Biochemist: What surface does this nanobody cover on its target, a response regulator receiver protein from Roseiflexus?

Target: MDDSTQSALILTVDVNKRNLALLTQVLHQAGYRTLSAATIAALDQALEEPISLALIDVSGFGADIWQRCQRFHERAIPLLVISARQSAALQQASIAYGARGVLVKPVIIRELLGLIRSLLQ

Starting binder: QVQLQESGGGLVQAGSSLRLACAATGSISSIKLMGWYRQAPGKQRGMVAIITLGGSTDYADSVKGRFTISRDNAKNTVYLQMNSLKPEDTATYYCHAIGDDIETLFDEENAYWGQGTQVTVSS

Here is the predicted structure of the unmutated complex.
């Protein structure tokens, strides 16, 4: 088992606290550490930590979420965007702000974990 | 595989307390999260409180400090202690559970739900 994978810190951002709680459990069972943020203020505080990868559900946030996405790109932190629907406009915005991928809800757990593992190599 | 039965609802006056219970039957060792949602007429169903298998809790801002979620593993039961009730707490309260048999995230339709128990708070 790779110790770097076991110690990786994954930031999860979602206005829906149920989603954060479930994602925390799934990621912990896979051997990751987590931080959760349900607000922009909590996200800004989490940016002070050594984050290895970010998962951001942009639903329920205003445009300010995209400025925070850019901060991950500037720090070379892989970013995955989670969205209720896929559109060309969303995909273009996500790539412009440095996302490594866009996942459309509902997200298959096995596929999410595989993508995270791939991005943390 | 999991069935949920709520109890403890009723009609009370503002300022009163109620304790809701949700008894789970089936494979309790496979439940990652339980919680309470509520829905008032004409409104969307919203999260009230959740508790994970590990005991971590979270609440909607509107109920923080007044409501407490807890669980009794021996009885496979989750409780919602509701103190200082207000008329705006009037709603049908639904028990909610997420099993470890789910294959997807961000999909509330893959959850187990109770039938609901009515809480009415008069001024």
């Amino acid at each position: 088992m790779d110790d770097s994978t076991q110690s990786a810190l994954i930031l999860t951002v979602d206005v829906n606290k149920r989603n954060l709680a479930l994602l925390t459990q799934v990621l912990h069972q896979a051997g990751y550490r987590t931080l959760s943020a349900a607000t922009i203020a909590a996200l800004d505080q989490a940016l002070e930590e050594p984050i290895s990868l970010a998962l951001i559900d942009v639903s329920g946030f205003g445009a300010d979420i995209w400025q925070r996405c850019q901060r991950f790109h500037e720090r070379a932190i892989p970013l995955l965007v989670i969205s209720a629907r896929q559109s060309a406009a969303l995909q273009q915005a996500s790539i412009a702000y440095g996302a490594r991928g866009v996942l459309v809800k509902p997200v298959i757990i096995r596929e999410l974990l595989g993508l995270i593992r791939s991005l943390l190599q | 595989q999991v069935q949920l039965q709520e109890s403890g609802g009723g009609l009370v006056q503002a300022g009163s307390s109620l304790r809701l219970a949700c008894a789970a039957t089936g494979s309790i060792s496979s439940i990652k999260l339980m919680g309470w949602y509520r829905q008032a007429p004409g409104k969307q169903r919203g999260m009230v409180a959740i508790i994970t298998l590990g005991g971590s809790t979270d609440y909607a801002d509107s109920v923080k400090g007044r409501f407490t979620i807890s669980r009794d593993n021996a009885k496979n039961t989750v409780y919602l202690q509701m103190n200082s009730l207000k008329p705006e707490d009037t709603a049908t309260y639904y028990c909610h559970a997420i099993g470890d048999d789910i294959e997807t995230l961000f999909d509330e339709e893959n959850a187990y739900w109770g039938q609901g128990t009515q809480v009415t708070v008069s001024s």

Structural biologist: A helical face including target K17, R18, L22 and Q25, and the neighbouring stretch from K105 to I109. Numbering is sequential along each chain, not by an antibody scheme. All structures and outcomes here are model predictions, so experiments could disagree.

Biochemist: Binder Y59 in CDR2 hydrogen-bonds through its backbone to target K17. In CDR3, I102 and L105 contact target I109, and L105 pairs backbones with V107. How would Y59→D/I102→L/L105→P change the interaction?

Structural biologist: It is predicted to weaken greatly, leaving no reliable pose. Proline lacks an amide hydrogen and may disrupt the pairing, though it isn't tested alone.

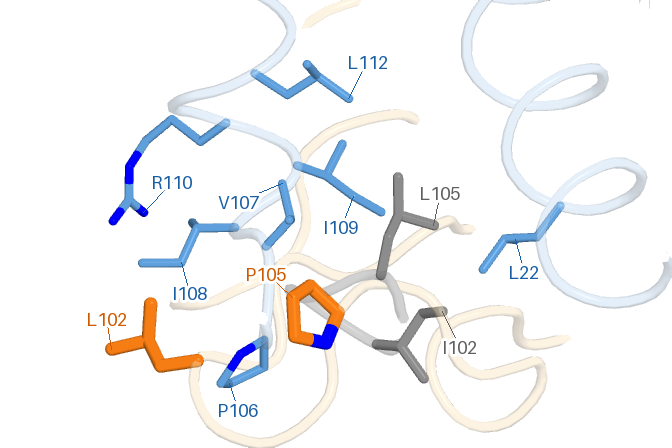
L105→P and I102→L near target V107 and I109, with old side chains gray, new ones orange and target residues blue. The close-ups each come from a single predicted structure, whose polar contacts are dashed; a bond that most other predictions lack is treated as absent in the text.

Biochemist: Binder F106 nestles against target N19, I82, K105 and V107, while E108 touches N16 and R18. True or false: L105→F/F106→Q/E108→D would boost affinity.

Structural biologist: False; predicted affinity plummets, and the binder's placement is uncertain. Glutamine may fill the phenyl ring's site poorly.

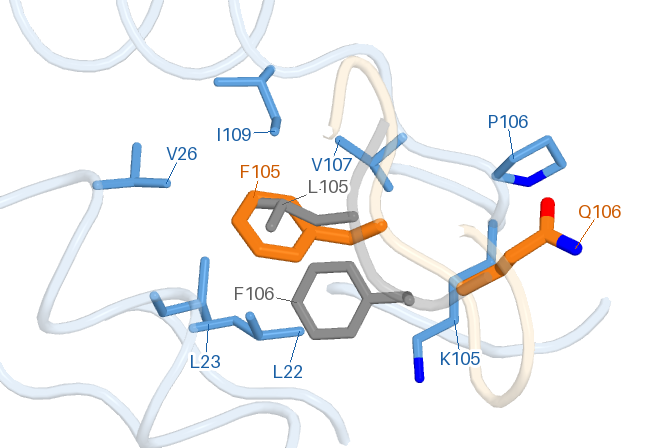
L105→F and F106→Q near target L22, K105 and V107.

Biochemist: In CDR1, S30 has no lasting contact, while K32 hydrogen-bonds to target Q25 and Q29. CDR3's E103 pairs backbones with target I109. With S30→R/K32→L/E103→L, would the complex be more or less stable?

Structural biologist: More stable, as modelled, making this the current lead. R30 grazes Q29, L32 keeps only the backbone bond to Q25, and L103 still pairs with I109. Leucines may suit this partly nonpolar surface better than charges, but individual credit is unclear.

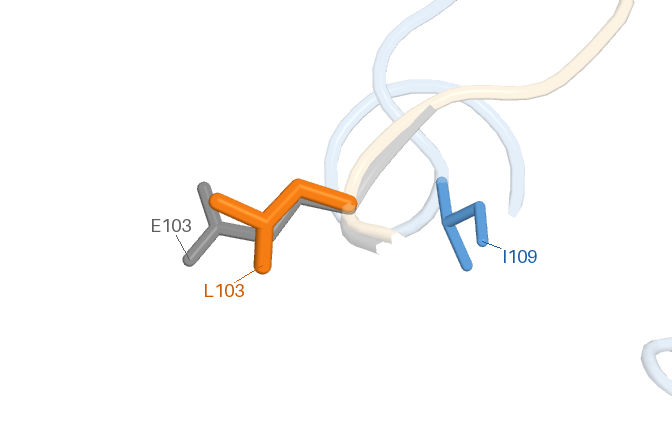
E103→L beside target I109.

Biochemist: CDR3's A111 just brushes target R18. True or false: A111→D changes the current lead's binding very little.

Structural biologist: False; predicted binding improves, and the substitution is carried forward. D111 forms a salt bridge with R18, which apparently outweighs losing binder E108's bridge and I98's packing with that arginine.

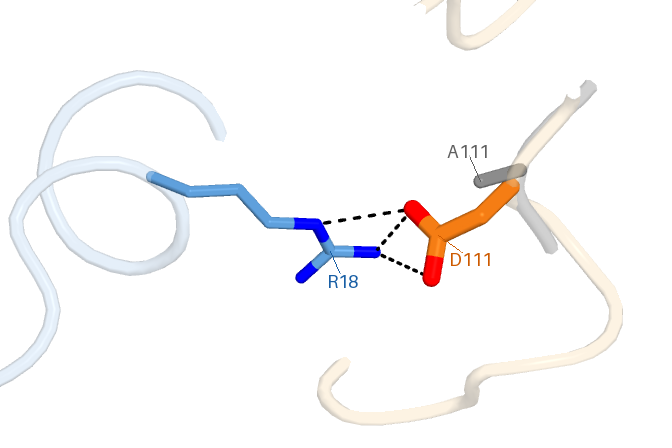
A111→D beside target R18.

Biochemist: Binder L32 and I98 now rest on target L22, and L53 skims Q25. In your opinion, does L32→M/L53→I/I98→P push affinity up or down?

Structural biologist: Down, by prediction. I53 still skims Q25 and P98 still touches L22, but M32 leaves L22, and binder I102 loses both L22 and I109. Proline may reshape CDR3, and a new salt bridge from D100 to target R18 doesn't compensate.

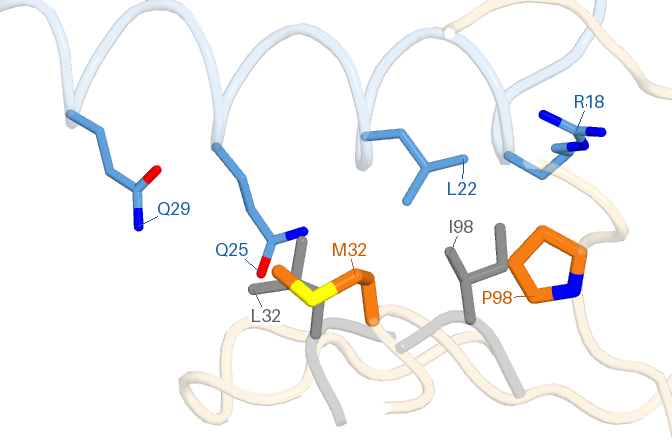
L32→M and I98→P near target L22 and Q25.

Biochemist: CDR2's S56 has no persistent contact. What would S56→I do to the interaction?

Structural biologist: Weaken it, the model says. I56 reaches target T24 and Q25, but binder L32 and T52 lose contacts with Q25. The added bulk seems to shift the binder, so a new contact costs existing ones.

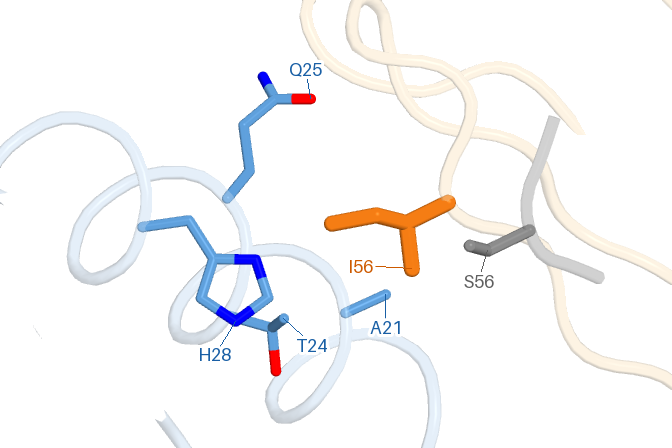
S56→I near target T24 and Q25.

Biochemist: Binder L33 lies against target R18, I50 against K17, and F106 by I82. True or false: L33→E/I50→Q/F106→Y would raise affinity.

Structural biologist: False; computed affinity falls steeply, with no dependable pose. Polar replacements may spoil packing against the long stems of arginine and lysine, or tyrosine's hydroxyl may not fit.

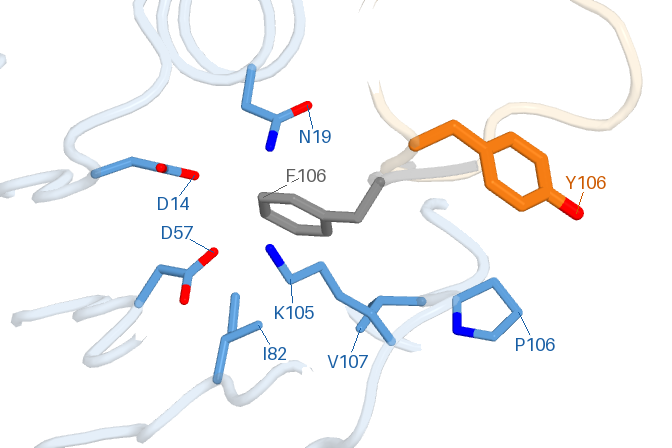
F106→Y among target D14, N19, D57 and I82.

Biochemist: Binder T104 sits against target P106, V107 and I108, next to L103's backbone link with I109. Would L33→W/L103→F/T104→M make the complex more or less stable?

Structural biologist: Far less stable in the prediction, which can't place the binder convincingly. Each side chain grows, so crowding is plausible.

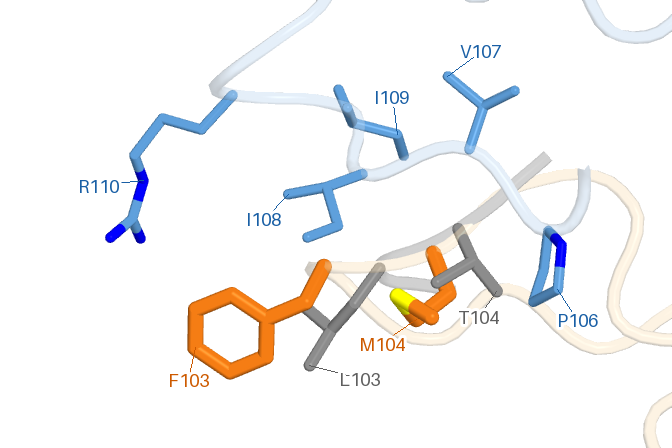
T104→M and L103→F along target P106 to R110.

Biochemist: L103→E/T104→S/D111→A alters those two CDR3 positions and the residue bridging to target R18. True or false: binding changes very little.

Structural biologist: False; modelled binding deteriorates badly, and no clear pose emerges. Alanine cannot form the salt bridge, and serine lacks a methyl that probably helps threonine pack.

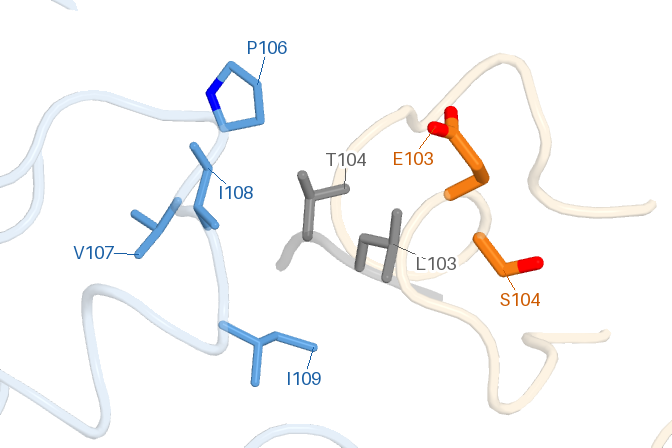
T104→S and L103→E near target P106 to I109, overlaid on the earlier design's pose.

Biochemist: Binder L33 and D111 both meet target R18, and L103 meets I109. Which way would you say L33→Y/L103→I/D111→Y moves affinity?

Structural biologist: Sharply down, as computed, without a trustworthy pose. The tyrosines may crowd R18 while removing its acidic partner.

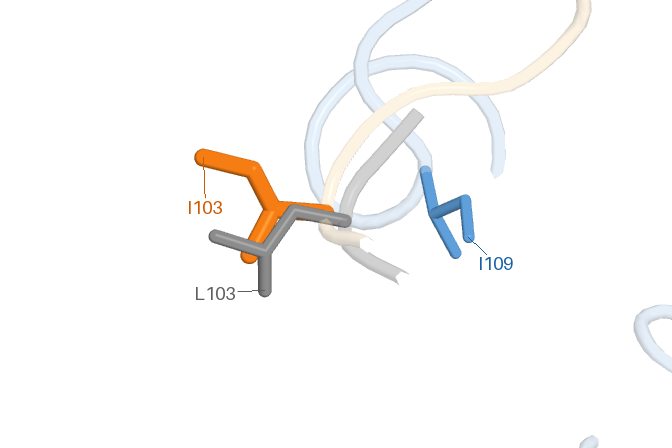
L103→I beside target I109.

Biochemist: CDR2's T52 touches target Q25, Y59 bonds to K17, and D111 to R18. How would T52→L/Y59→E/D111→W affect the interaction?

Structural biologist: It is expected to weaken severely, with the arrangement unresolved. Tryptophan cannot replace the charge pair, though the CDR2 substitutions could matter as much.

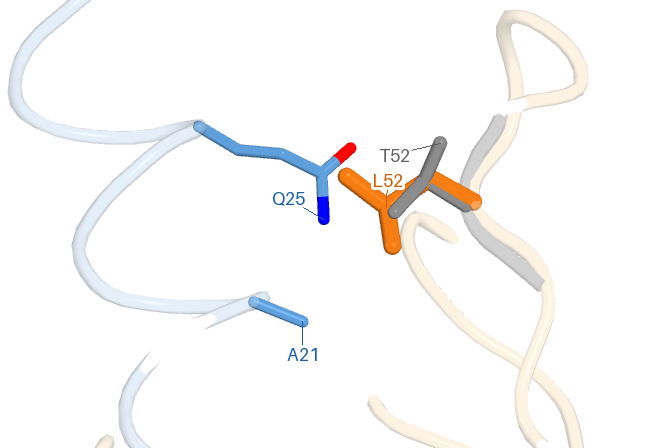
T52→L near target A21 and Q25, overlaid on the earlier design's pose.

Biochemist: Binder R30 and D100 have no firm contacts in the current lead, and L103 pairs with target I109. True or false: R30→S/D100→N/L103→E would increase affinity.

Structural biologist: False; predicted affinity drops. S30 stays free, N100 grazes target Q29, and E103 keeps the pairing. Binder T52 gains a hydrogen bond to Q25 as L32 loses one. These contacts don't explain the decline, though undoing part of an earlier gain fits it.

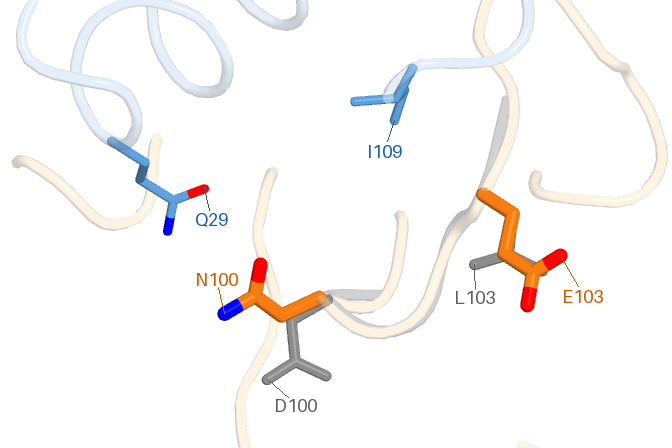
L103→E and D100→N near target I109 and Q29.

Biochemist: Take T104→I alone, at the threonine lying on target P106, V107 and I108. Is the complex more or less stable?

Structural biologist: Less stable, according to the model. I104 keeps P106 and I108 but loses V107, and binder D107 comes off P106. Threonine's particular size and hydroxyl may suit this stretch better than a purely nonpolar group.

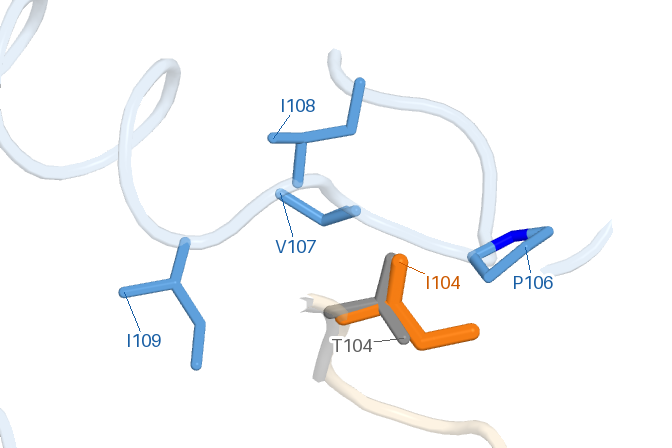
T104→I along target P106 to I109.

Biochemist: Binder L33 contacts target R18, I50 contacts K17, and L105 touches L22 and I109 while pairing with V107. True or false: L33→V/I50→F/L105→Y hardly changes binding.

Structural biologist: False; predicted binding worsens. V33 moves to target A21, L22 and Q25, and F50 to A21. Y105 reaches L23, I82 and L112, among others, but its backbone bonds to R18 instead of V107. The interface seems to rearrange, and broader packing may not repay the lost pairing.

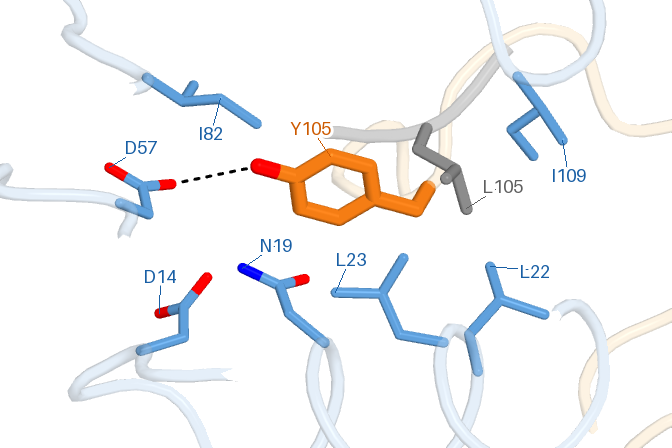
L105→Y among target L22, L23, I82 and I109.

Biochemist: In this step, L33→Y/L53→N/L105→M replaces leucines by target R18, Q25 and I109, respectively. What's your view: affinity up or down?

Structural biologist: Far down, the prediction says, with no credible pose. Tyrosine may be too bulky, or flexible methionine may fit less snugly; the effects can't be separated.

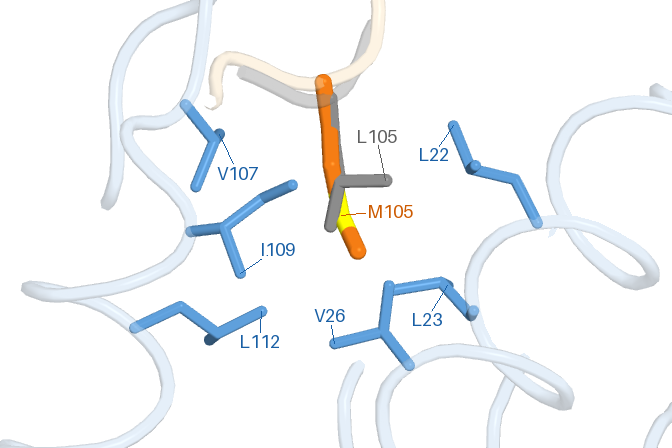
L105→M near target L22, V107 and I109.

Biochemist: How would L33→N/L53→E/T104→D, at binder positions facing target R18, Q25 and P106 to I108, alter the interaction?

Structural biologist: It would weaken markedly in the model, which settles on no pose. Holding a carboxylate against those nonpolar residues is probably costly, as may be losing the leucines.

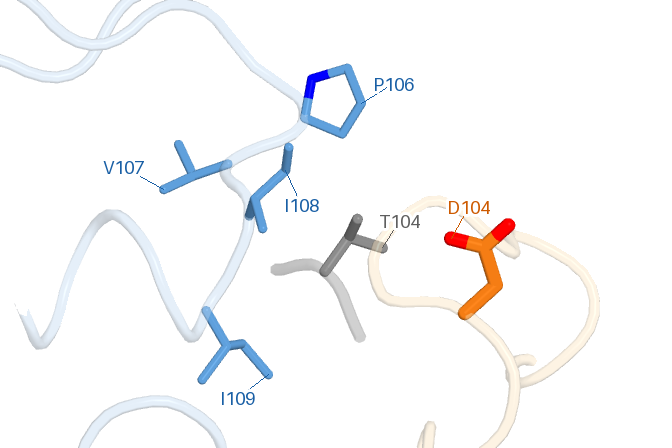
T104→D along target P106 to I109, overlaid on the earlier design's pose.

Biochemist: Binder L103 adjoins target I109, F106 touches I82 and K105, and D111 bridges to R18. True or false: L103→Y/F106→R/D111→Y would boost affinity.

Structural biologist: False; computed affinity collapses, and the pose is doubtful. Arginine would bring positive charge toward target K105, while the aspartate's bridge disappears.

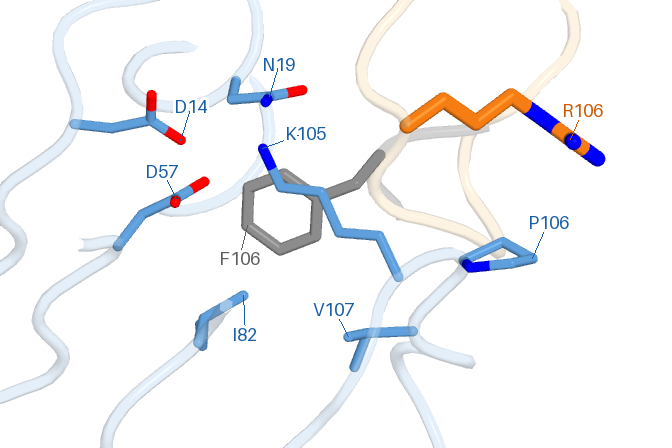
F106→R among target D14, D57, I82 and K105.

Biochemist: Binder I102 leans on target L22 and I109, L33 on R18, and I50 on K17. Would L33→Q/I50→Q/I102→W leave the complex more or less stable?

Structural biologist: Much less stable, by prediction, with no well-defined pose. Tryptophan may overfill its site, and the glutamines give up nonpolar surface.

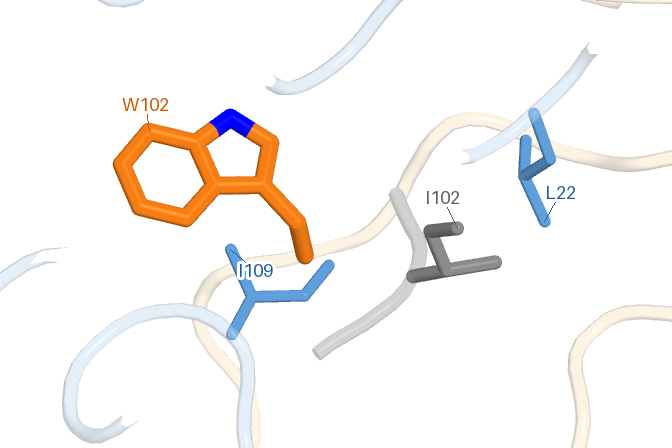
I102→W near target L22 and I109, overlaid on the earlier design's pose.

Biochemist: Which design comes out best overall?

Structural biologist: The one carrying S30→R/K32→L/E103→L/A111→D. Its interface is modelled with confidence, and its predicted binding is far better than the start's.

Final binder: QVQLQESGGGLVQAGSSLRLACAATGSISRILLMGWYRQAPGKQRGMVAIITLGGSTDYADSVKGRFTISRDNAKNTVYLQMNSLKPEDTATYYCHAIGDDILTLFDEENDYWGQGTQVTVSS

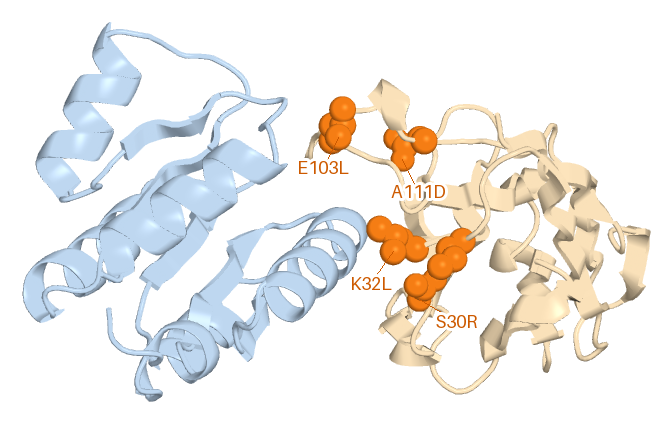
The whole final complex, with the target pale blue, the binder pale orange and side chains that differ from the start as orange spheres.

Biochemist: So what does this target want from a binder?

Structural biologist: The predictions favor a CDR3 whose backbone, at binder positions 103 and 105, pairs with target I109 and V107, with threonine at 104 and phenylalanine at 106 against I82. Medium-sized aliphatic side chains at binder 32, 98, 102 and 105 cover target L22, and leucine appears preferable to glutamate at 103.

The target's basic residues are met with both charge and packing: binder D111, L33 and H96 for R18, and D58, M47 and I50 for K17. Binder T52 and the backbone of L32 hold target Q25.

The predictions discourage isoleucine at binder 56 or 104, each tested alone. Less certainly, since they come in combinations, they argue against proline at 98 or 105, replacing L33, F106 or D111, and bulky or polar swaps at the nonpolar contacts. Extra contacts don't appear to help when they displace existing ones.